# Reading the interface of a minibinder and a YgjP-like protein

A tryptophan in the last helix of the target marks one edge of the site studied here, which runs across a patch of leucines to a rim of arginine and lysine. The target is a YgjP-like metallopeptidase domain-containing protein from Candidatus Saganbacteria bacterium CG08_land_8_20_14_0_20_45_16. The binder has 63 residues and meets it with two helices.

Target sequence: MFFGSHLNLLPCGGEHYSSYFKTPLLRMTRKQAKQLIPQRVEHYAKLYNINYNKIKITSAKKRWGSCSARGNLNFSWRLVLTPPEIIDYVVIHELCHVVHHNHSKRFWALVAQICPNYKACRKWLRKSA

Starting binder sequence: DAEEELEFVRRMLKRQLRMYDEAPEPLLPNEEREVARKQSYLVRAEADLVEVRAEKRRRRGAQ

This is the structural model for those sequences.
């Protein structure tokens, strides 16, 4: 019997085999989101001395990000597919909610300080699905 | 649903590639690399969609 040089290196389980070949791009994209988004959060959090609690990357379809009252930040993995300036805007927006829990004048003043182009970013996001 | 997620990825890649294509100035070297990377991902997304749709057809046929 001949095995070839790499015979039996692959899993024999059918379900595992099937899963391995599905959606490699989606796995890569989620990995990028889990690496990039926290890096951007840390960058702005350190720069502006904003103390968030924790970050979670979610599969949300209807919002790009959120901030709980406790400072728990959530971002959809879909955010990584937007332009870099949009990624940063959403990160900054949610970080500013750590400081100001509503969309008050003070909230928008802080957003504008960190992200002067925020109005263009909001416009871009309104046009995208 | 993998098909829905791949359609979102494909749509967003196409939108961003159009932004570069319509830019008024020549692309910077880092932007050229981004375009090449996004084009590669778009090819992959379209191939994955073909496979996911074929898998869905196989499941319906097996019932």
């Amino acid at each position: 019997m001949f095995f070839g040089s790499h015979l039996n290196l692959l899993p024999c389980g059918g379900e595992h085999y099937s899963s391995y070949f599905k959606t490699p791009l989606l796995r890569m994209t989620r990995k990028q989101a889990k690496q990039l988004i926290p890096q951007r959060v840390e960058h702005y959090a350190k720069l502006y001395n904003i103390n968030y609690n924790k970050i979670k990357i979610t599969s949300a379809k209807k919002r790009w990000g959120s901030c709980s009252a406790r400072g728990n930040l959530n971002f959809s993995w879909r955010l990584v597919l937007t332009p870099p300036e949009i990624i940063d805007y959403v990160v900054i927006h949610e970080l500013c909610h750590v400081v100001h829990h509503n969309h008050s004048k003070r909230f928008w003043a802080l957003v504008a300080q960190i992200c002067p182009n925020y109005k263009a970013c909001r416009k871009w996001l309104r046009k995208s699905a | 649903d993998a098909e829905e997620e791949l359609e979102f990825v494909r749509r967003m890649l196409k939108r961003q590639l159009r932004m570069y294509d319509e830019a008024p100035e020549p692309l910077l070297p880092n932007e050229e690399r981004e375009v090449a990377r996004k084009q590669s991902y778009l090819v992959r997304a379209e191939a994955d969609l073909v496979e996911v749709r074929a898998e869905k057809r196989r499941r319906r046929g097996a019932q």

All structures and outcomes here come from computation, not from experiment. Each candidate makes one replacement in the current lead, the best design so far, which at first is the starting binder.

## The first helix and the edges of the site

Binder R15 lies against target W124, K127 and S128 and hydrogen-bonds to the backbone of W124. What does R15E do to predicted binding?

Result: It is predicted to impair binding severely. No reliable bound arrangement emerges, so the new contacts are unknown. A negative charge may be unwelcome beside the backbone carbonyls at the end of the target helix.

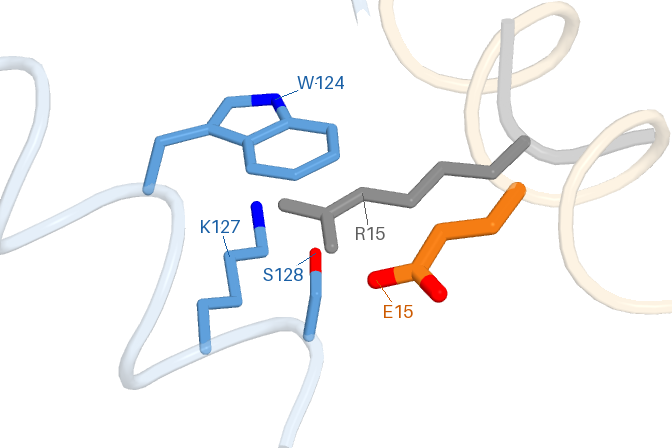
R15E beside target W124, K127 and S128, with the old side chain in gray, the new one in orange and target residues in blue. Each close-up shows one of several predicted models, with close polar atoms joined by dashes; the text follows the consensus of the predictions, so the two can differ.

R15I puts a branched hydrocarbon in place of the same arginine, next to target W124, K127 and S128. Is a colleague right to expect poorer binding than with the current lead?

Result: No, predicted binding is comparable, and the lead stays. Isoleucine only grazes W124 and S128, while hydrogen bonds appear from binder R11 to the target S128 backbone and from binder D48 to target T23. These may offset the loss.

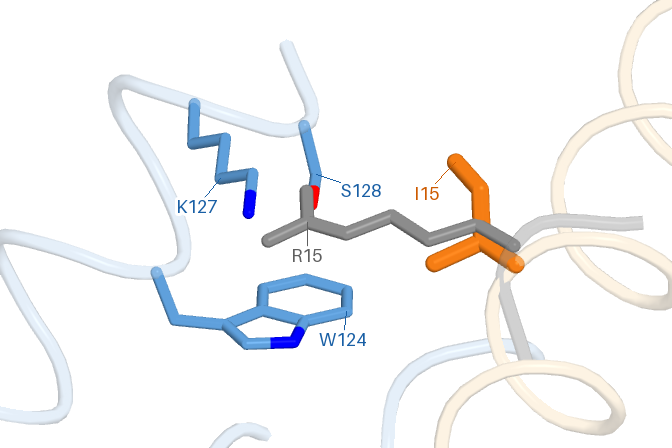
R15I with target W124, K127 and S128.

Binder E4 forms a salt bridge with target K61. Which is predicted to bind more strongly, the E4A candidate or the current lead?

Result: The current lead binds more strongly in the model. Alanine makes no lasting contact with the target. Losing the bridge may matter in this design, though so may losing a long polar side chain.

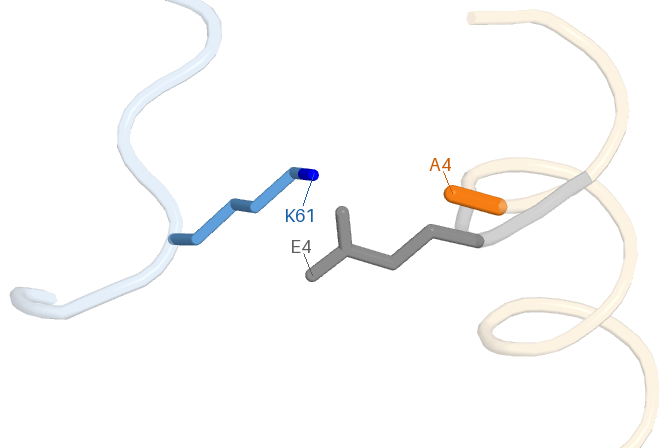
E4A with target K61.

## The middle of the second helix

Binder Y41 rests on target L25 and M28. Does Y41W compromise recognition of the target?

Result: No, predicted recognition improves greatly, and this candidate becomes the current lead. Tryptophan keeps those partners and also reaches target T29, Q32, V80 and L81. Its larger ring probably fills the space between target helices more completely. Contacts shift elsewhere too: binder M12 gains target W64 and A129, and binder E34 gains target P84, while the bridge from binder E4 to target K61 is among those lost.

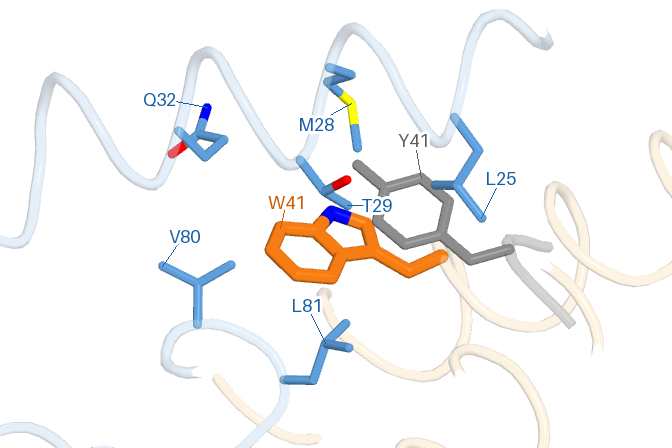
Y41W with target L25, M28, T29, Q32, V80 and L81.

A helical turn away, binder R44 leans on target L25. How does R44Q affect predicted binding?

Result: It is expected to impair binding, so R44 stays. Glutamine touches target P24 as well as L25, but contacts rearrange elsewhere, with binder M12 losing target W64 and A129. The local contacts alone do not explain the decline.

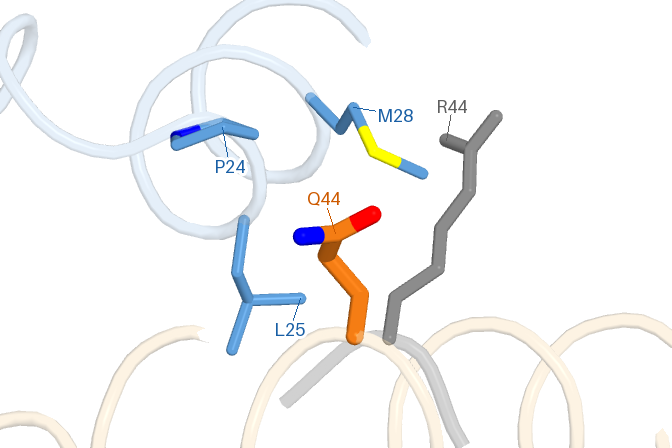
R44Q with target P24, L25 and M28.

## Charged positions around the interface

In the current lead, binder R15 lies against target W124 and K127 and hydrogen-bonds to their backbones. A colleague thinks R15K binds more poorly; do the predictions agree?

Result: No, modelled binding is comparable, and the replacement is not kept. Lysine preserves these interactions and also touches target A129. Another long, positive hydrogen-bond donor appears to do the same job.

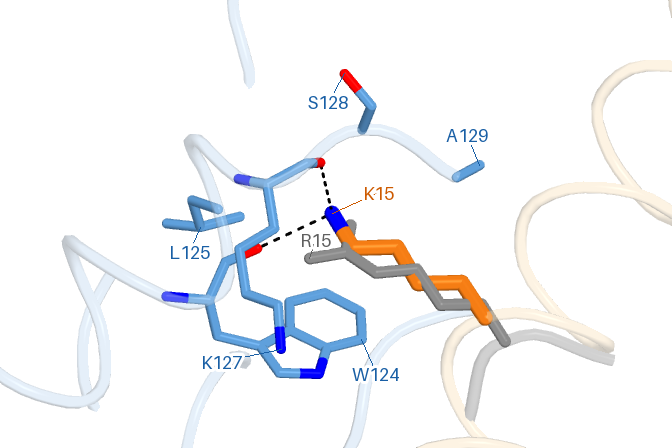
R15K with target W124, L125, K127, S128 and A129.

Binder E25 sits in a loop with no persistent target contact. How does E25K rank against the current lead?

Result: They look equivalent in predicted binding, and the lead is unchanged. Lysine also stays clear of the target, which probably explains why reversing the charge matters so little.

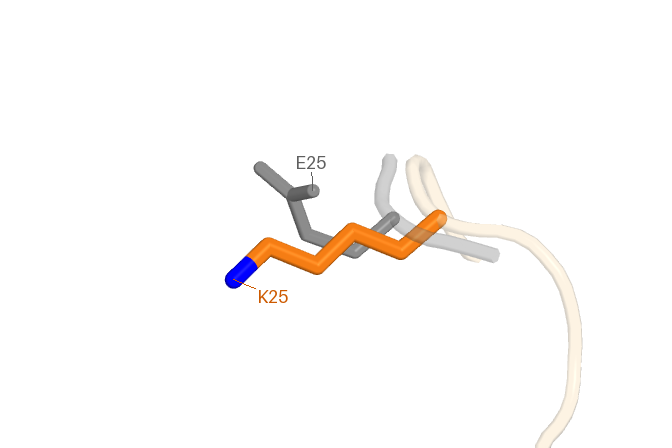
E25K, with no target residue near enough to be drawn.

Binder E5 touches target L26 and forms a salt bridge with target R30. Does E5D, which shortens the side chain by one carbon, compromise recognition?

Result: Yes, predicted recognition suffers greatly, and E5 stays. Aspartate keeps those partners, touches target W77 and adds a bridge to target R78. Elsewhere, binder M12, E34 and K38 lose contacts with target W64, P84 and V80, respectively. The shorter acid may shift this particular lead at the expense of distant contacts.

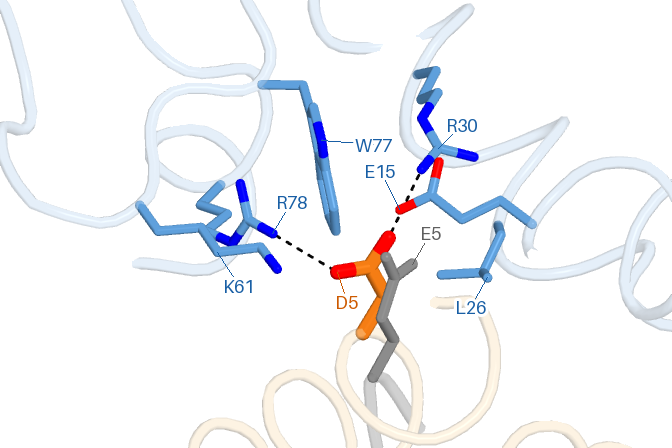
E5D with target E15, L26, R30, K61, W77 and R78.

On the second helix, binder K38 hydrogen-bonds to the backbones of target V80 and T82. What does K38N do to predicted binding?

Result: It is predicted to enhance binding, and the current lead now carries both Y41W and K38N. Asparagine has no steady hold on the target. However, binder Q16 now hydrogen-bonds to the target L81 backbone and touches target T82, and binder E4 regains its bridge to target K61. Removing the long lysine may let the first helix settle more favorably.

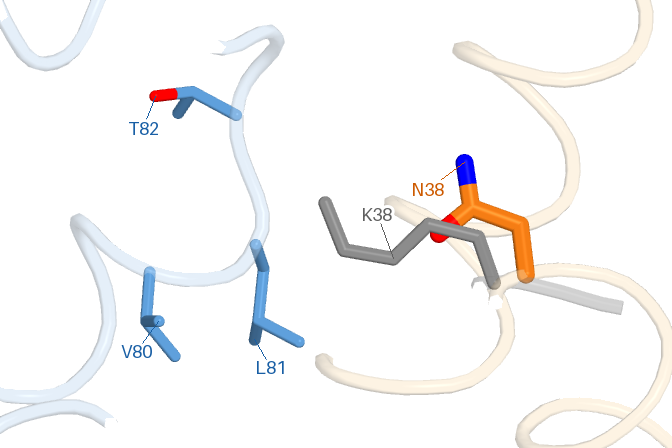
K38N with target V80, L81 and T82.

In this lead, binder E5 touches target L26 and W77 and pairs with target R30. Is a colleague right that E5D binds more poorly in this setting?

Result: No, computed binding is comparable, and E5 is retained. Aspartate again adds a bridge to target R78, this time without losses elsewhere. The two E5D candidates differ only at binder position 38, which suggests that the cost of a replacement can depend on a distant residue.

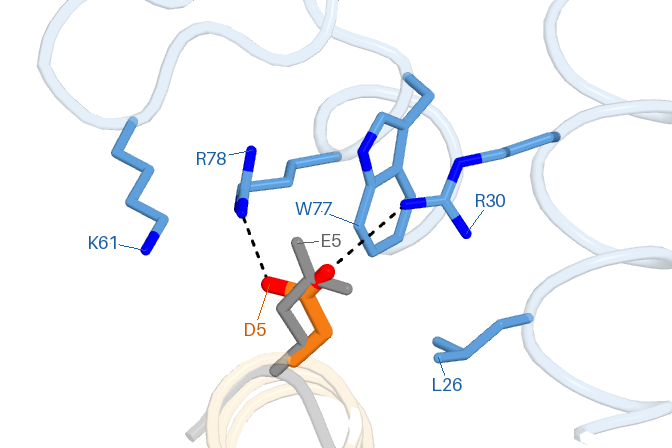
E5D with target L26, R30, K61, W77 and R78.

## The hydrophobic center and its neighbors

Binder M12 nestles against target L81, W124 and A129. Which should bind more strongly, M12I or the current lead?

Result: The current lead is predicted to be stronger. Isoleucine reaches only L81, and binder M19 loses target P83. A side chain that branches near the backbone seems unable to span this nonpolar surface as the longer, flexible methionine does.

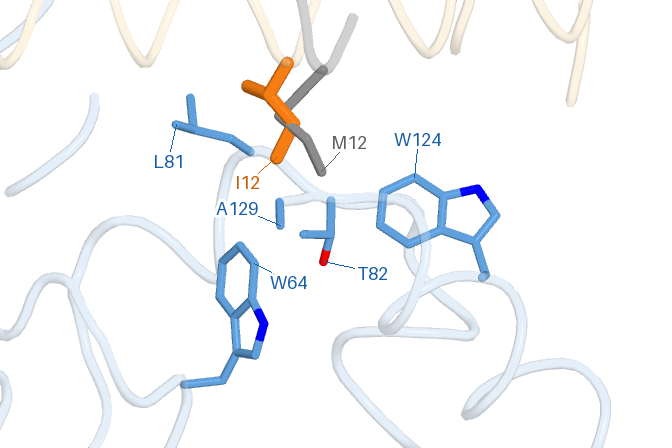
M12I with target W64, L81, T82, W124 and A129.

Binder D48 touches target T23 and hydrogen-bonds to the backbone of target L25. Does D48P compromise recognition?

Result: Yes, recognition is compromised in the prediction, and D48 stays. Proline keeps the T23 contact but loses the hydrogen bond. It also lacks the backbone NH that a helix relies on, so strain in the second helix may add to the cost.

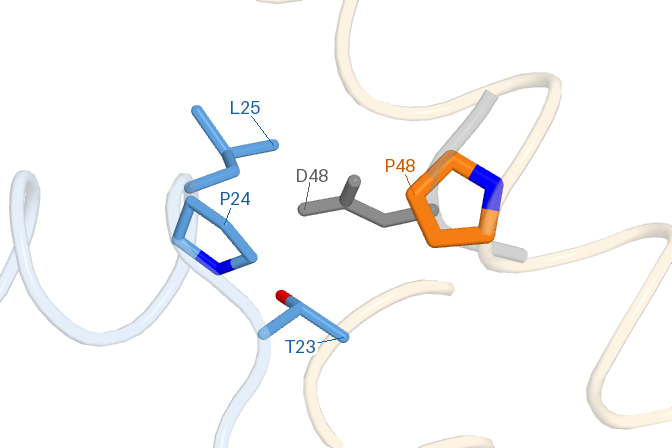
D48P with target T23, P24 and L25.

Binder V9 sits against target W77 and L81. What effect does V9A have on predicted binding?

Result: It leaves predicted binding about the same and is not adopted. Alanine retains only L81, but binder L13 now meets target L81 and binder A45 meets target L25. This neighboring packing may compensate for the smaller side chain.

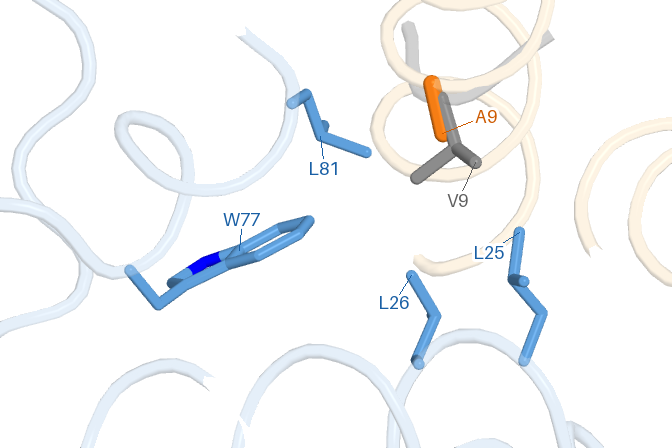
V9A with target L25, L26, W77 and L81.

Binder E34 rests against target P84. A colleague expects E34S to bind more poorly than the current lead; does that hold?

Result: No, binding is predicted to be comparable, and E34 remains. Serine still touches P84, and binder R37 gains a hydrogen bond to the target V80 backbone. The contact with proline apparently needs neither length nor charge.

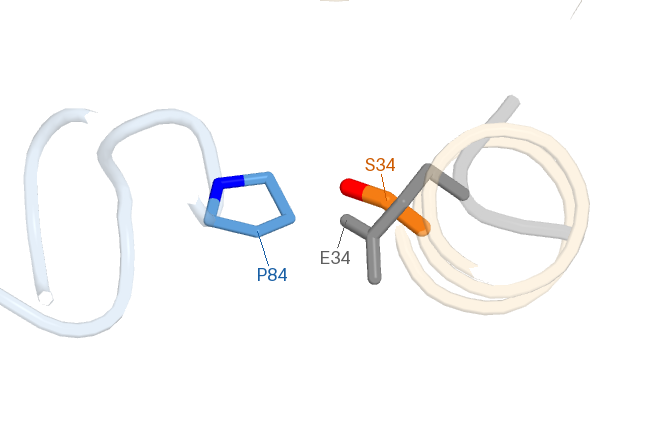
E34S with target P84.

Binder R44 now lies across target L25 and M28. How does R44F rank against the current lead?

Result: Neither is clearly stronger in the model, so arginine stays. Phenylalanine touches only L25. Since glutamine fares worse in an earlier lead, a large side chain may matter more here than a positive charge.

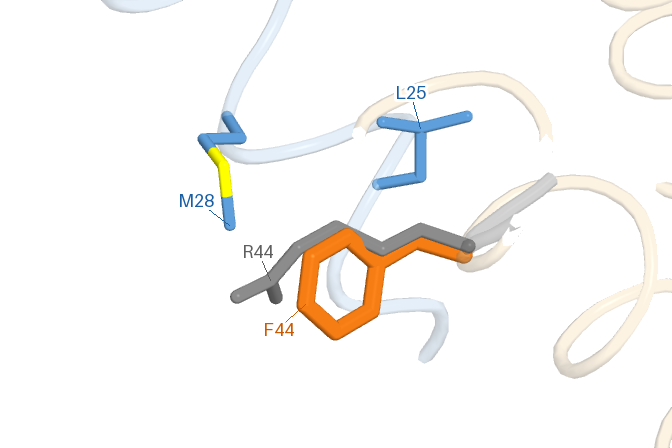
R44F with target L25 and M28.

## Along the flanks of the first helix

Binder E5 contacts target L26 and W77 and forms its salt bridge with target R30. Does E5Q, which keeps the length but removes the charge, compromise recognition?

Result: No, predicted recognition is essentially unaffected, and the lead stands. Glutamine keeps the packing and hydrogen-bonds to R30, so a neutral polar partner seems sufficient in this design.

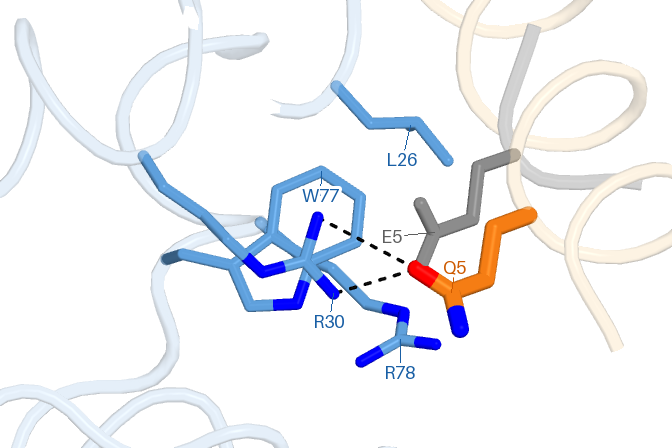
E5Q with target L26, R30, W77 and R78.

Binder E4 pairs with target K61 in the current lead. What does the charge reversal E4K do to predicted binding?

Result: It leaves computed binding much as it was and is not carried forward. Lysine finds no stable target partner, so the bridge looks dispensable here. The contacts do not explain the contrast with E4A; either the different lead or the long polar side chain of lysine could account for it.

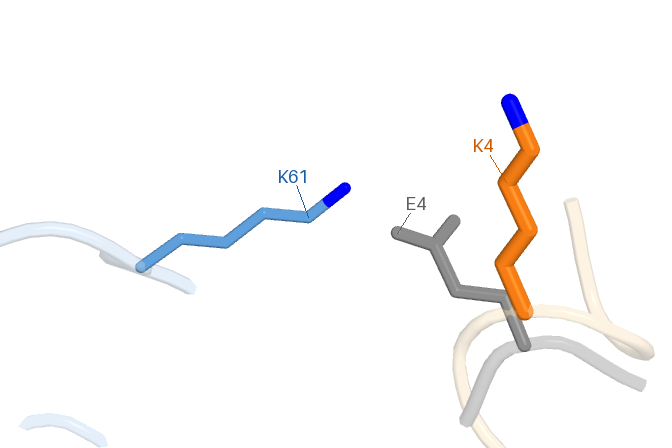
E4K with target K61.

Binder R11 only brushes target A129. Is a colleague right to suspect that R11K binds more poorly?

Result: No, predicted binding is similar, and R11 stays. Lysine settles against A129 and hydrogen-bonds to its backbone. Such contacts at the end of a chain may add little because water competes for them.

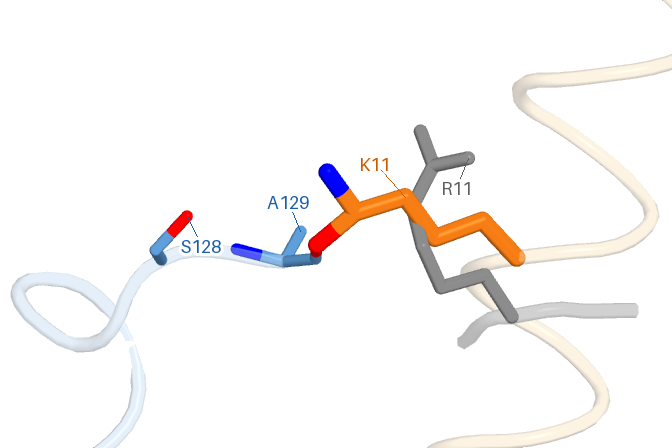
R11K with target S128 and A129.

Binder Y20 makes glancing contact with target P83 and P84. Which is expected to bind more strongly, Y20G or the current lead?

Result: The current lead has the stronger predicted binding and is retained. Glycine makes no consistent target contact, although binder F8 and M19 gain contacts with target W64 and W124, respectively. Because the lost contact is so light, glycine's tendency to destabilize helices may be part of the reason.

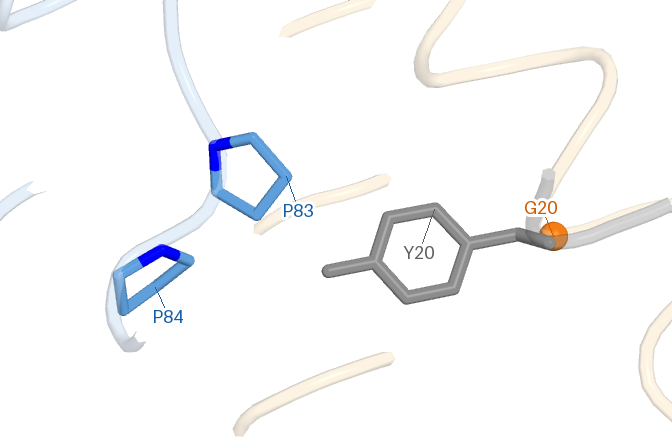
Y20G with target P83 and P84.

## The whole interface

The best design overall carries Y41W and K38N, and it is predicted to bind far better than the starting binder, with a confidently modelled interface.

Final binder sequence: DAEEELEFVRRMLKRQLRMYDEAPEPLLPNEEREVARNQSWLVRAEADLVEVRAEKRRRRGAQ

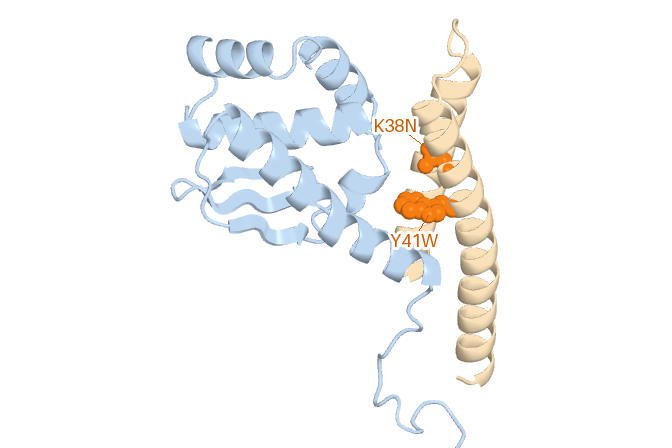
The final complex, with the target in pale blue, the binder in pale orange and the side chains changed by K38N and Y41W as orange spheres.

The predictions favor a binder that covers the nonpolar surface around target L25, M28, L81 and W124. Tryptophan suits binder position 41, where it reaches between target helices, and flexible methionine suits position 12. Binder F8 and Q16 also engage target L81, though neither is varied. At binder position 38, asparagine is favored over lysine despite making less direct contact.

Around this center, the predictions favor a large side chain such as arginine or phenylalanine at binder position 44, and aspartate over proline at 48, beside the target L25 backbone. Binder position 15 accepts arginine, lysine or isoleucine, and position 5 accepts glutamate or glutamine opposite target R30. Binder positions 9, 11, 25 and 34 tolerate the replacements tried.

The predictions argue against glutamate at binder position 15, isoleucine at 12, glutamine at 44, and the helix-weakening residues proline at 48 and glycine at 20. Alanine at 4 is costly in the starting design, and aspartate at 5 is risky because its effect depends on the rest of the binder. Overall, they favor fuller hydrophobic packing on intact helices over simply adding salt bridges or hydrogen bonds at the rim.